# Antibody Fv variants against a GCN5-related N-acetyltransferase

The target was a GCN5-related N-acetyltransferase from Actinomycetes, possibly a single domain of it. Its site was a mostly helical surface where alanines and leucines lay among charged side chains, many of them acidic.

Target sequence: MADRARLLSRYRELVLDELPRQARAEGWVVTADHCFGRIVLDHAVQARWYDVLDRRRSPAFAQLDDDRLAAAVALAERIAAEGDPLLRELDAQSLAWRGKRAGGRARPA

Starting Fv: VH: QVQLQESGPGLVKPSQTLSLTCSFSGFSLSPLLLTVGWIRQPSGKGLEWLAHIGSGRSTRYNPSLKSRLTISKDTSKNQVSLKITSVTAADTAVYFCARFELLLTYIDSWGQGTLVTVSS VL: DIQMTQSTSSLSASVGDRVTITCRASQSVYNILNWYQQKPGKAVKLLIYWASKLQSGVPSRFSGSGSGTDYTLTISSLQQEDFATYFCQQGFSTLLTFGQGTKLEIK

Here is the predicted structure of the unmutated complex.
């Protein structure tokens, strides 16, 4: 319970605030919080998250079990530490699960 | 079959630069969360992660050593190299090349290790 | 930094024994905890990842358990080839850290 609450709080800090702010400051491949949510959630479930989680229940990240939530937070921490090179690779894989191709320059905020 | 093989100098004098090369086979660095990197073990001591590098320019270093470390790759040769500058006796260790899976941050393959001794 | 502690540095056992090796983290690592086997002259081998998942090719006598800060590796019936040094490692932090190892020796 306390561990989960801490993970949920850290997820919000990173995905909704810190990562978008850092991305805008440094000019990363995506900058919007929903793009970071897409990338982090897709990797946490290893698929398009719409196919695993209920998109009608908000917020989606609160539907992750403890192990996948911890993986999502750990991945978000790594994005913050490693920056755009890692983010570009993760974005490309997220888009591939969705039947899209990464253009490297055609990702609107 | 995944294989990693370390190559190093054996002996390095203090204040010099230590250079290590890892040659790997049976995989490529194409997968997003797959990296190759380095872990060392001083005699009678624990393991210490040094760095890893992945597809693109994704690089990460142990922060306590970052100022002395440079990791690089040559994907055409399936090689990853590490340089450690300004070595001292504290850098004497067995150096392992390893393949990392980054989502859960585990090491699924290790080389046999190569001993490097820093001595006058 | 997350410090990993294996309180037992050396453990003696006989073939057929059930052996338990423990690992404690200085803070929660949320099951992002891995176990490795090291033998002299051999490459280090991954046994368990994500606290309890058995790596491909690893015998089922190896198992992992735990949560939060406290984790265990269990060998249900020790074999001759299992005498080695065992390490835990956390992957939750961007700074990967290892336990100092537990050497398993023939009694």
């Amino acid at each position: 319970m306390a561990d989960r609450a801490r993970l949920l709080s850290r997820y919000r800090e990173l995905v909704l605030d810190e990562l978008p702010r850092q991305a805008r400051a440094e000019g990363w491949v995506v900058t919007a919080d929903h793009c970071f949510g897409r990338i982090v959630l897709d990797h946490a479930v290893q698929a398009r998250w719409y196919d695993v989680l209920d998109r009608r229940r908000s917020p989606a990240f609160a539907q992750l079990d403890d192990d996948r939530l911890a993986a999502a937070v750990a991945l978000a921490e790594r994005i913050a530490a490693e920056g755009d090179p890692l983010l570009r690779e993760l974005d490309a894989q997220s888009l591939a699960w969705r039947g899209k191709r990464a253009g490297g320059r055609a990702r609107p905020a | 079959q995944v294989q990693l093989q370390e190559s190093g100098p054996g002996l390095v004098k203090p204040s010099q630069t230590l250079s290590l090369t890892c040659s790997f086979s049976g995989f490529s660095l194409s997968p997003l969360l797959l990296t190759v990197g380095w872990i060392r073990q001083p005699s009678g001591k624990g393991l210490e992660w040094l760095a890893h590098i992945g597809s693109g320019r994704s690089t990460r270093y142990n922060p306590s050593l970052k100022s002395r470390l440079t990791i690089s790759k040559d994907t055409s040769k399936n090689q990853v190299s590490l340089k450690i500058t300004s070595v001292t006796a504290a850098d004497t260790a067995v150096y392992f090349c390893a393949r990392f899976e980054l989502l859960l941050t585990y090491i699924d393959s290790w080389g046999q290790g190569t001993l490097v001794t820093v001595s006058s | 930094d997350i410090q990993m502690t294996q309180s037992t540095s050396s453990l003696s056992a006989s073939v057929g024994d059930r052996v338990t090796i423990t690992c404690r983290a200085s803070q929660s690592v949320y099951n992002i905890l891995n176990w490795y086997q090291q033998k002299p002259g051999k490459a280090v081998k991954l046994l368990i990842y994500w606290a309890s998942k058995l790596q491909s090719g690893v015998p089922s006598r190896f198992s992992g358990s735990g949560s939060g800060t406290d984790y265990t590796l269990t060998i249900s019936s020790l074999q001759q080839e299992d005498f080695a040094t065992y390490f835990c490692q956390q992957g939750f932090s961007t700074l990967l850290t290892f336990g100092q190892g537990t050497k398993l020796e023939i009694k």

Binder residues carry H: for the heavy chain or L: for the light chain, and target residues have no prefix. Numbering is sequential along each chain, not by an antibody scheme. Each trial modified the parent, meaning the best design up to that point. Every structure and binding effect described here was computed, not measured.

## Trial 1: L:Y30->H

With L:Y30->H, predicted affinity fell. The CDR-L1 tyrosine had rested against D3 and L7, whereas the histidine variant could not be placed reliably on the target. A smaller, more polar ring may have covered L7 less well.

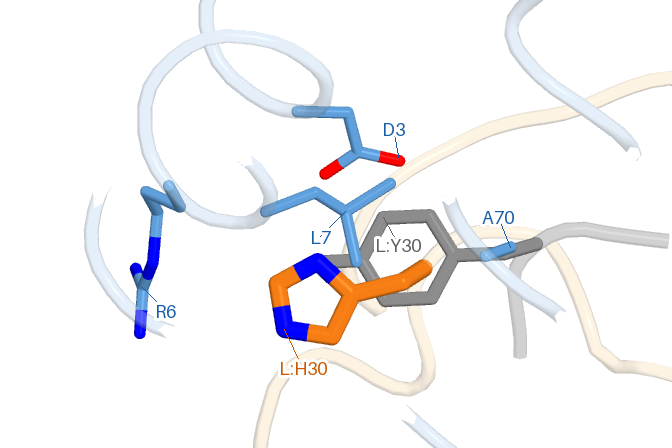
L:Y30->H beside D3, R6, L7 and A70, with the old side chain in gray, the new one in orange and target residues in blue. Dashes in these pictures mark polar contacts in a single prediction; a bond that most other predictions lack is treated as absent in the text.

## Trial 2: L:N31->E

L:N31->E underperformed the parent in silico. The CDR-L1 asparagine had only grazed D67, and the variant gave no dependable complex. Bringing a carboxylate near that aspartate plausibly caused repulsion.

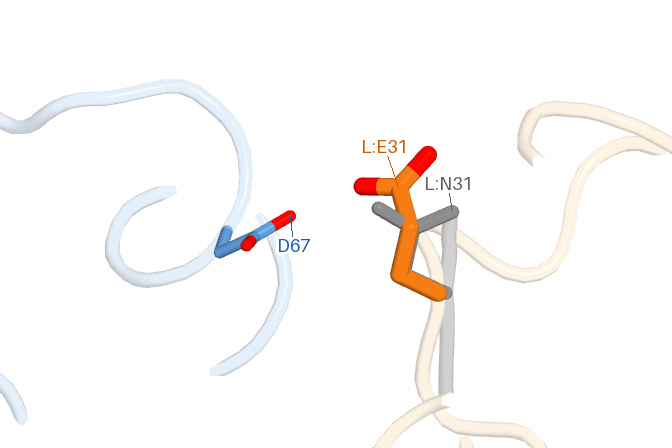
L:N31->E near D67, with the variant laid onto the parent's pose.

## Trial 3: H:R57->S

The predicted effect of H:R57->S was about neutral, and the parent was kept. The CDR-H2 arginine had lain just within reach of P85, while serine made no lasting contact. Elsewhere, H:L103 picked up Q46. The long, charged side chain apparently contributed little.

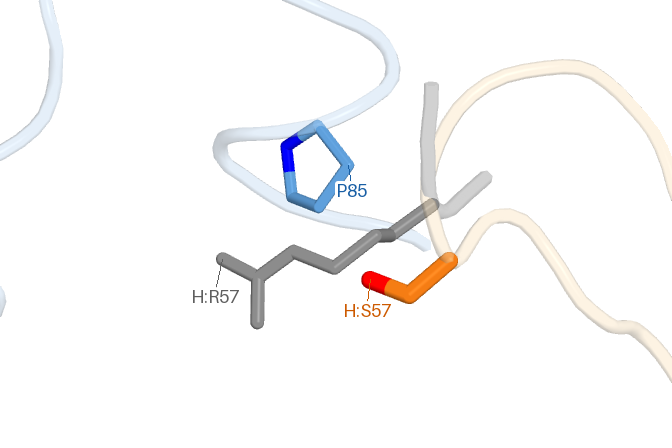
H:R57->S beside P85.

## Trial 4: L:I32->F

L:I32->F came out behind in the prediction. Isoleucine at this CDR-L1 position had sat against A70, and with phenylalanine the binding mode became uncertain. The ring was perhaps too bulky for a spot so close to the helix.

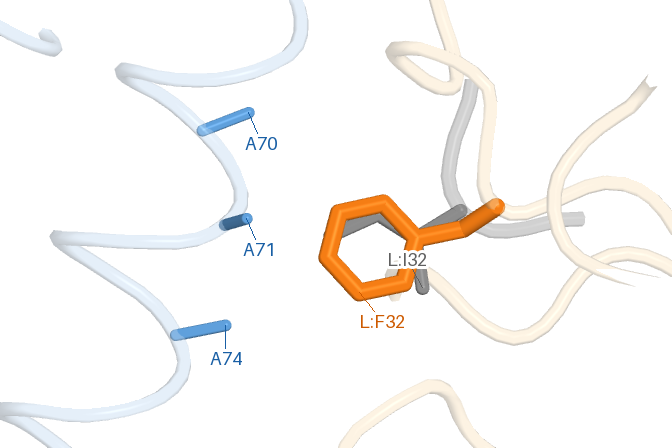
L:I32->F with A70, A71 and A74.

## Trial 5: H:S58->E + H:L103->P

The pair H:S58->E + H:L103->P had a negative predicted effect. In the parent, H:S58 in CDR-H2 hydrogen-bonded to E82, and H:L103 in CDR-H3 covered A71 and L75. No trustworthy arrangement emerged for the variant. Glutamate could have repelled E82, and proline could have removed nonpolar contact or bent the loop, but the trial did not separate these effects.

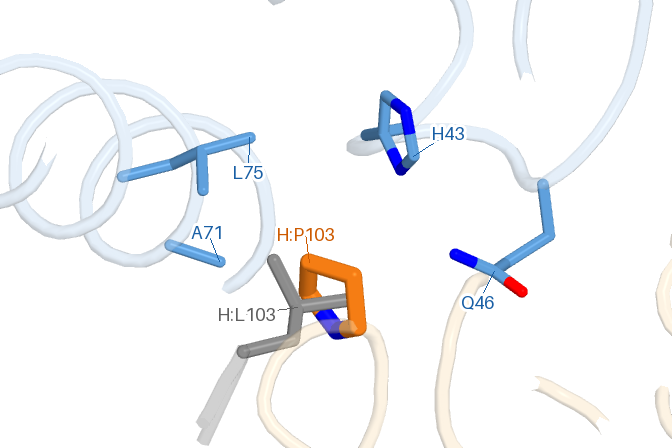
H:L103->P among H43, Q46, A71 and L75.

## Trial 6: H:G56->E

Predicted affinity fell after H:G56->E. The CDR-H2 glycine had skimmed E89, and the variant's position on the target was unresolved. Charge repulsion was a likely cause, although the loop may also have needed glycine's backbone freedom.

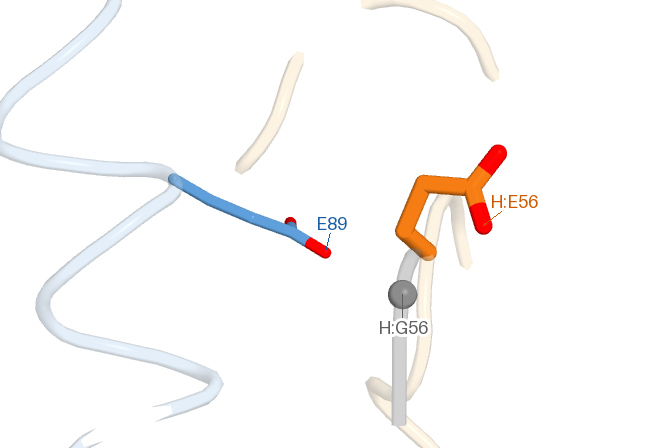
H:G56->E next to E89.

## Trial 7: H:L103->N

H:L103->N also came out behind in the prediction. Leucine had offered A71 and L75 a hydrophobic partner, and the asparagine variant had no well-defined fit. Because these side chains are similar in size, the result suggested that nonpolar character mattered here in CDR-H3.

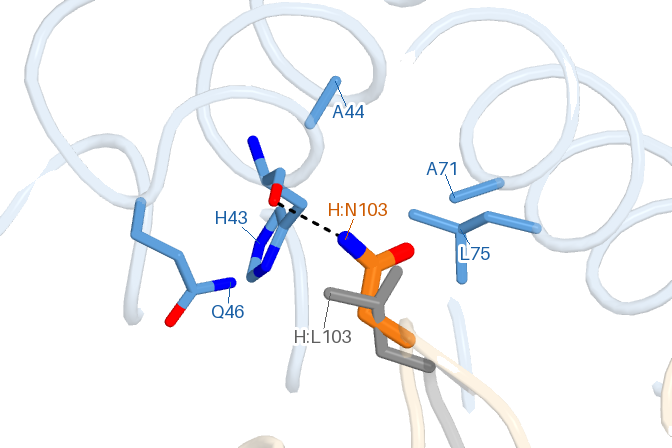
H:L103->N with H43, A44, Q46, A71 and L75.

## Trial 8: L:Y30->W

In silico, L:Y30->W underperformed the parent. Tyrosine's contacts with D3 and L7 gave way to a complex too uncertain to interpret. With both a smaller and a larger ring disfavored, tyrosine's particular shape or its hydroxyl seemed to suit this patch.

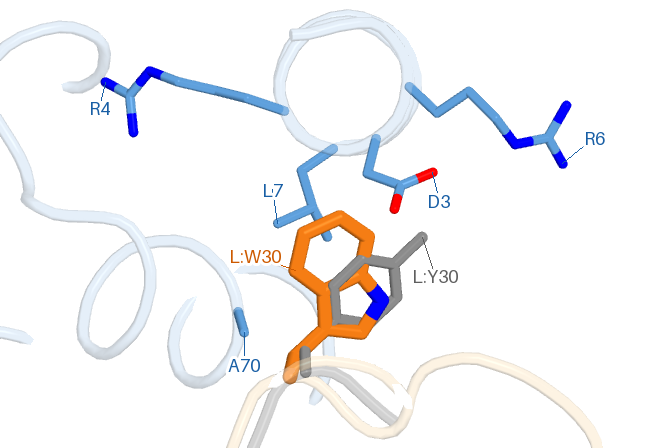
L:Y30->W beside D3, R4, R6, L7 and A70.

## Trial 9: H:L32->P

Predicted affinity rose sharply with H:L32->P, and this variant became the parent. Proline in CDR-H1 met the same residues as leucine had: E89, L90 and Q93. The surroundings shifted, however. H:L33 took over L75 from H:L103, which now met Q46, and H:L102 settled against R78. Hydrogen bonds to R78 from H:T105 and the L:G91 backbone disappeared.

Proline's own contacts did not explain so large a gain. Its ring restricts the backbone and may have held the loop in a shape that fitted the helices.

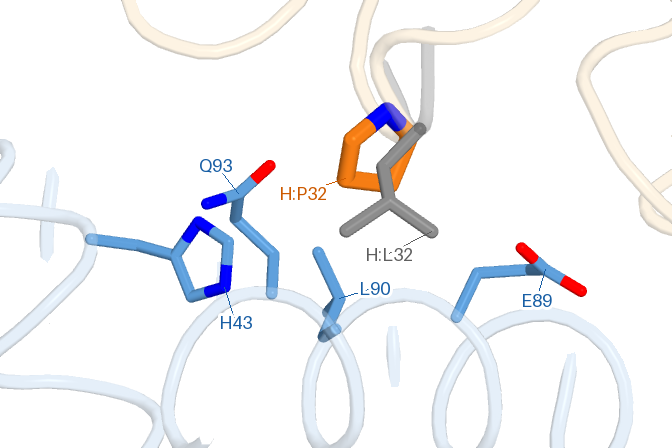
H:L32->P with H43, E89, L90 and Q93.

## Trial 10: H:P32->H + H:L104->E

H:P32->H + H:L104->E came out far behind in the prediction. Histidine gave up proline's contacts with E89 and L90 and only brushed Q93. In CDR-H3, H:L104 had marginally reached R68. Glutamate there formed a salt bridge and a backbone hydrogen bond with R78, but also lay near the negatively charged E82.

The packing gained in trial 9 reverted, while new backbone hydrogen bonds linked H:L103 to R78 and L:G68 to D3. The added polar bonds evidently did not offset the losses, though neither change could be blamed alone.

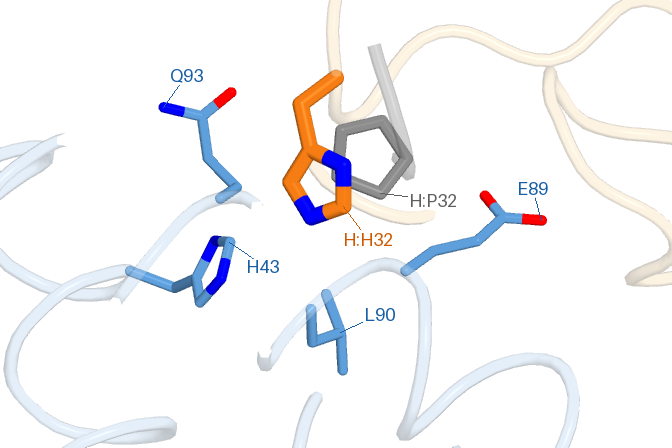
H:P32->H with H43, E89, L90 and Q93.

## Trial 11: H:E101->D + L:I32->L

H:E101->D + L:I32->L outperformed the parent in silico, and both changes were carried forward. Neither acid at the CDR-H3 position held a steady target contact, and leucine lay against A70 as isoleucine had. Elsewhere H:P32 lost Q93, H:L103 lost A71 and L:W50 lost A70, so the contacts did not account for the gain. Either conservative change might have subtly improved the shape of its loop.

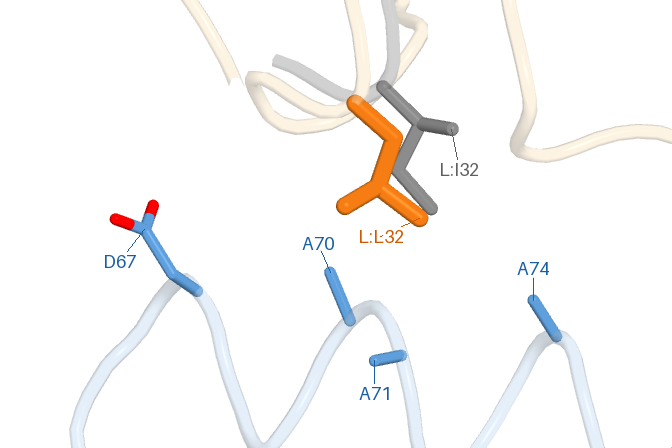
L:I32->L near D67, A70, A71 and A74.

## Trial 12: L:S28->D

The predicted effect of L:S28->D was strongly negative. The CDR-L1 serine had hydrogen-bonded to D3, whereas aspartate set a negative charge beside it while forming a salt bridge with R6. L:Y30 lost D3 and H:S58 lost L86, although H:R60 gained a salt bridge with E82. Trading a hydrogen bond for repulsion at D3 probably outweighed the new ion pairs.

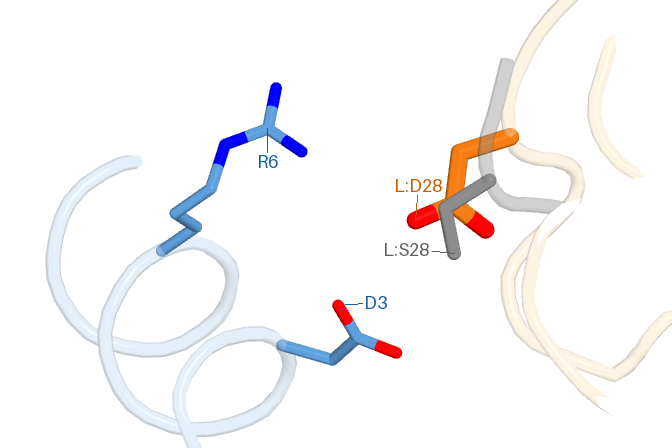
L:S28->D beside D3 and R6.

## Trial 13: L:S28->F

L:S28->F came out roughly level in the prediction and was not kept. Phenylalanine replaced the hydrogen bond with packing against D3 and R6, which may have been an even exchange. H:S58 again lost L86, so that loss alone was unlikely to explain trial 12, and aspartate's charge remained the better explanation.

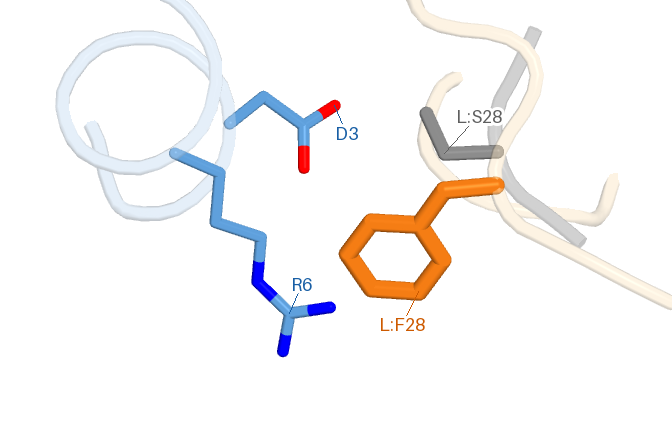
L:S28->F beside D3 and R6.

## Trial 14: L:L32->V + L:F92->V

Predicted affinity fell steeply with L:L32->V + L:F92->V. The CDR-L1 leucine had contacted A70, and the CDR-L3 phenylalanine had spanned L7 and V73. The variant lacked a credible bound structure. Short valines probably left this hydrophobic surface poorly covered, but the share of each change was unknown.

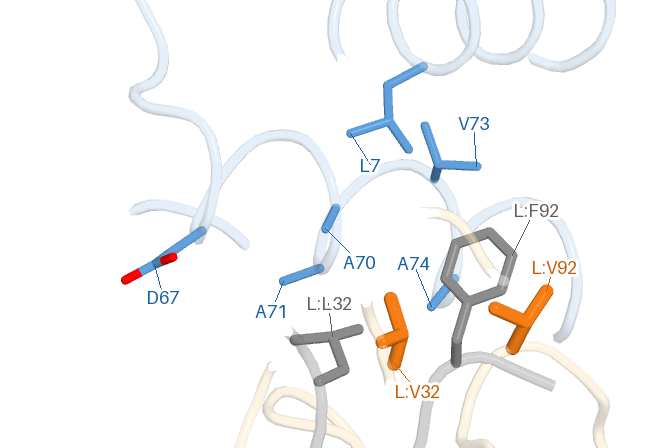
L:L32->V + L:F92->V with L7, D67, A70, A71, V73 and A74.

## Trial 15: H:G54->D + H:S55->G

H:G54->D + H:S55->G underperformed in silico. H:G54 had made no persistent contact, and aspartate there brought a negative charge close to E89. The neighboring change removed serine's light contact with E89, and H:S58 lost L86. Repulsion would match the other acidic changes in CDR-H2, although altered loop flexibility could also have contributed.

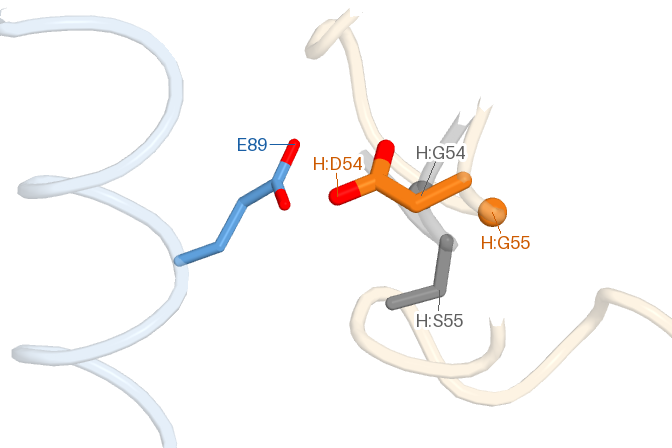
H:G54->D + H:S55->G near E89.

## Trial 16: L:L96->W

L:L96->W had a positive predicted effect and was retained. Like leucine, tryptophan at this CDR-L3 position made only glancing contact with R78. Elsewhere H:P32 regained Q93 and H:L33 reached H43, while L:F92 lost A74 and H:R60 approached the similarly charged R78. The larger ring may have acted indirectly, adjusting how the heavy and light chains sat together.

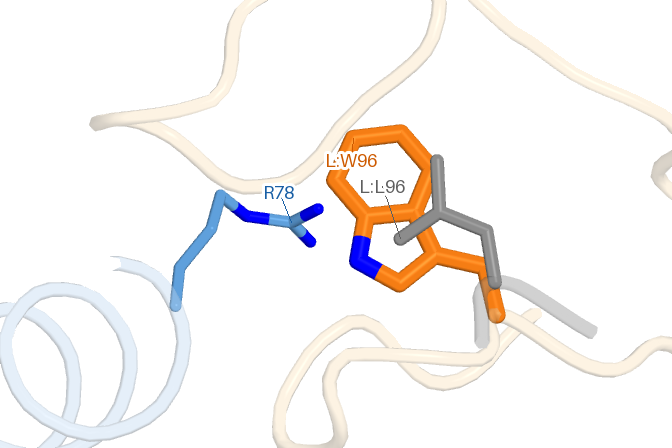
L:L96->W beside R78.

## The final design

The best design came from trial 16 and carried H:L32->P + H:E101->D + L:I32->L + L:L96->W. It came out far ahead of the start in the prediction, with a confidently modelled interface.

Final Fv: VH: QVQLQESGPGLVKPSQTLSLTCSFSGFSLSPPLLTVGWIRQPSGKGLEWLAHIGSGRSTRYNPSLKSRLTISKDTSKNQVSLKITSVTAADTAVYFCARFDLLLTYIDSWGQGTLVTVSS VL: DIQMTQSTSSLSASVGDRVTITCRASQSVYNLLNWYQQKPGKAVKLLIYWASKLQSGVPSRFSGSGSGTDYTLTISSLQQEDFATYFCQQGFSTLWTFGQGTKLEIK

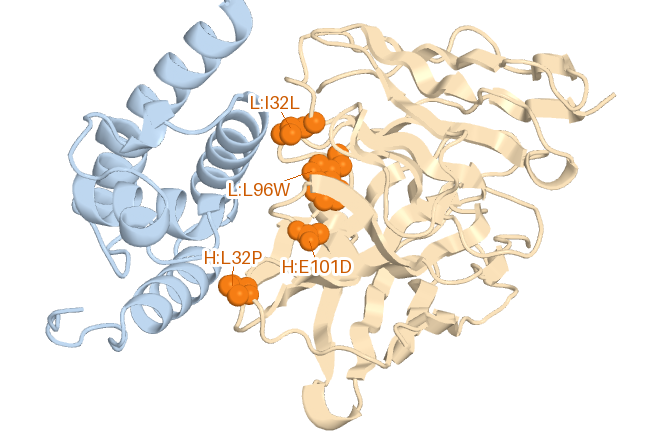
The whole final complex, with the target in pale blue, the binder in pale orange and side chains that differ from the start as orange spheres.

## What this target wants from a binder

The predictions favored closely fitted nonpolar side chains across the helices. On the heavy chain, the clearest preference was proline at H:32, against E89, L90 and Q93. Leucines extended that surface, with H:L33 on H43, L75 and L90, H:L102 on R78, and H:L103 on Q46. The small hydroxyl side chain of H:S55 hydrogen-bonded to E89.

On the light chain, the predictions favored tyrosine at L:30 over D3 and L7, and tryptophan at L:96 despite its minimal contact. Leucine at L:32 on A70, phenylalanine at L:92 on L7 and V73, and aspartate at H:101 were supported only by paired changes. L:W50 covered D67, R68 and A71, L:T94 met E77, R78 and A81, and H:R60 lay against E82, but none was varied. L:28 tolerated serine or phenylalanine, and H:57 arginine or serine.

The predictions disfavored new acidic residues near D3, D67, E82 or E89, even where a salt bridge formed. They also went against histidine or tryptophan at L:30, an aromatic ring at L:32, asparagine at H:103, and shrinking L:32 and L:92 together.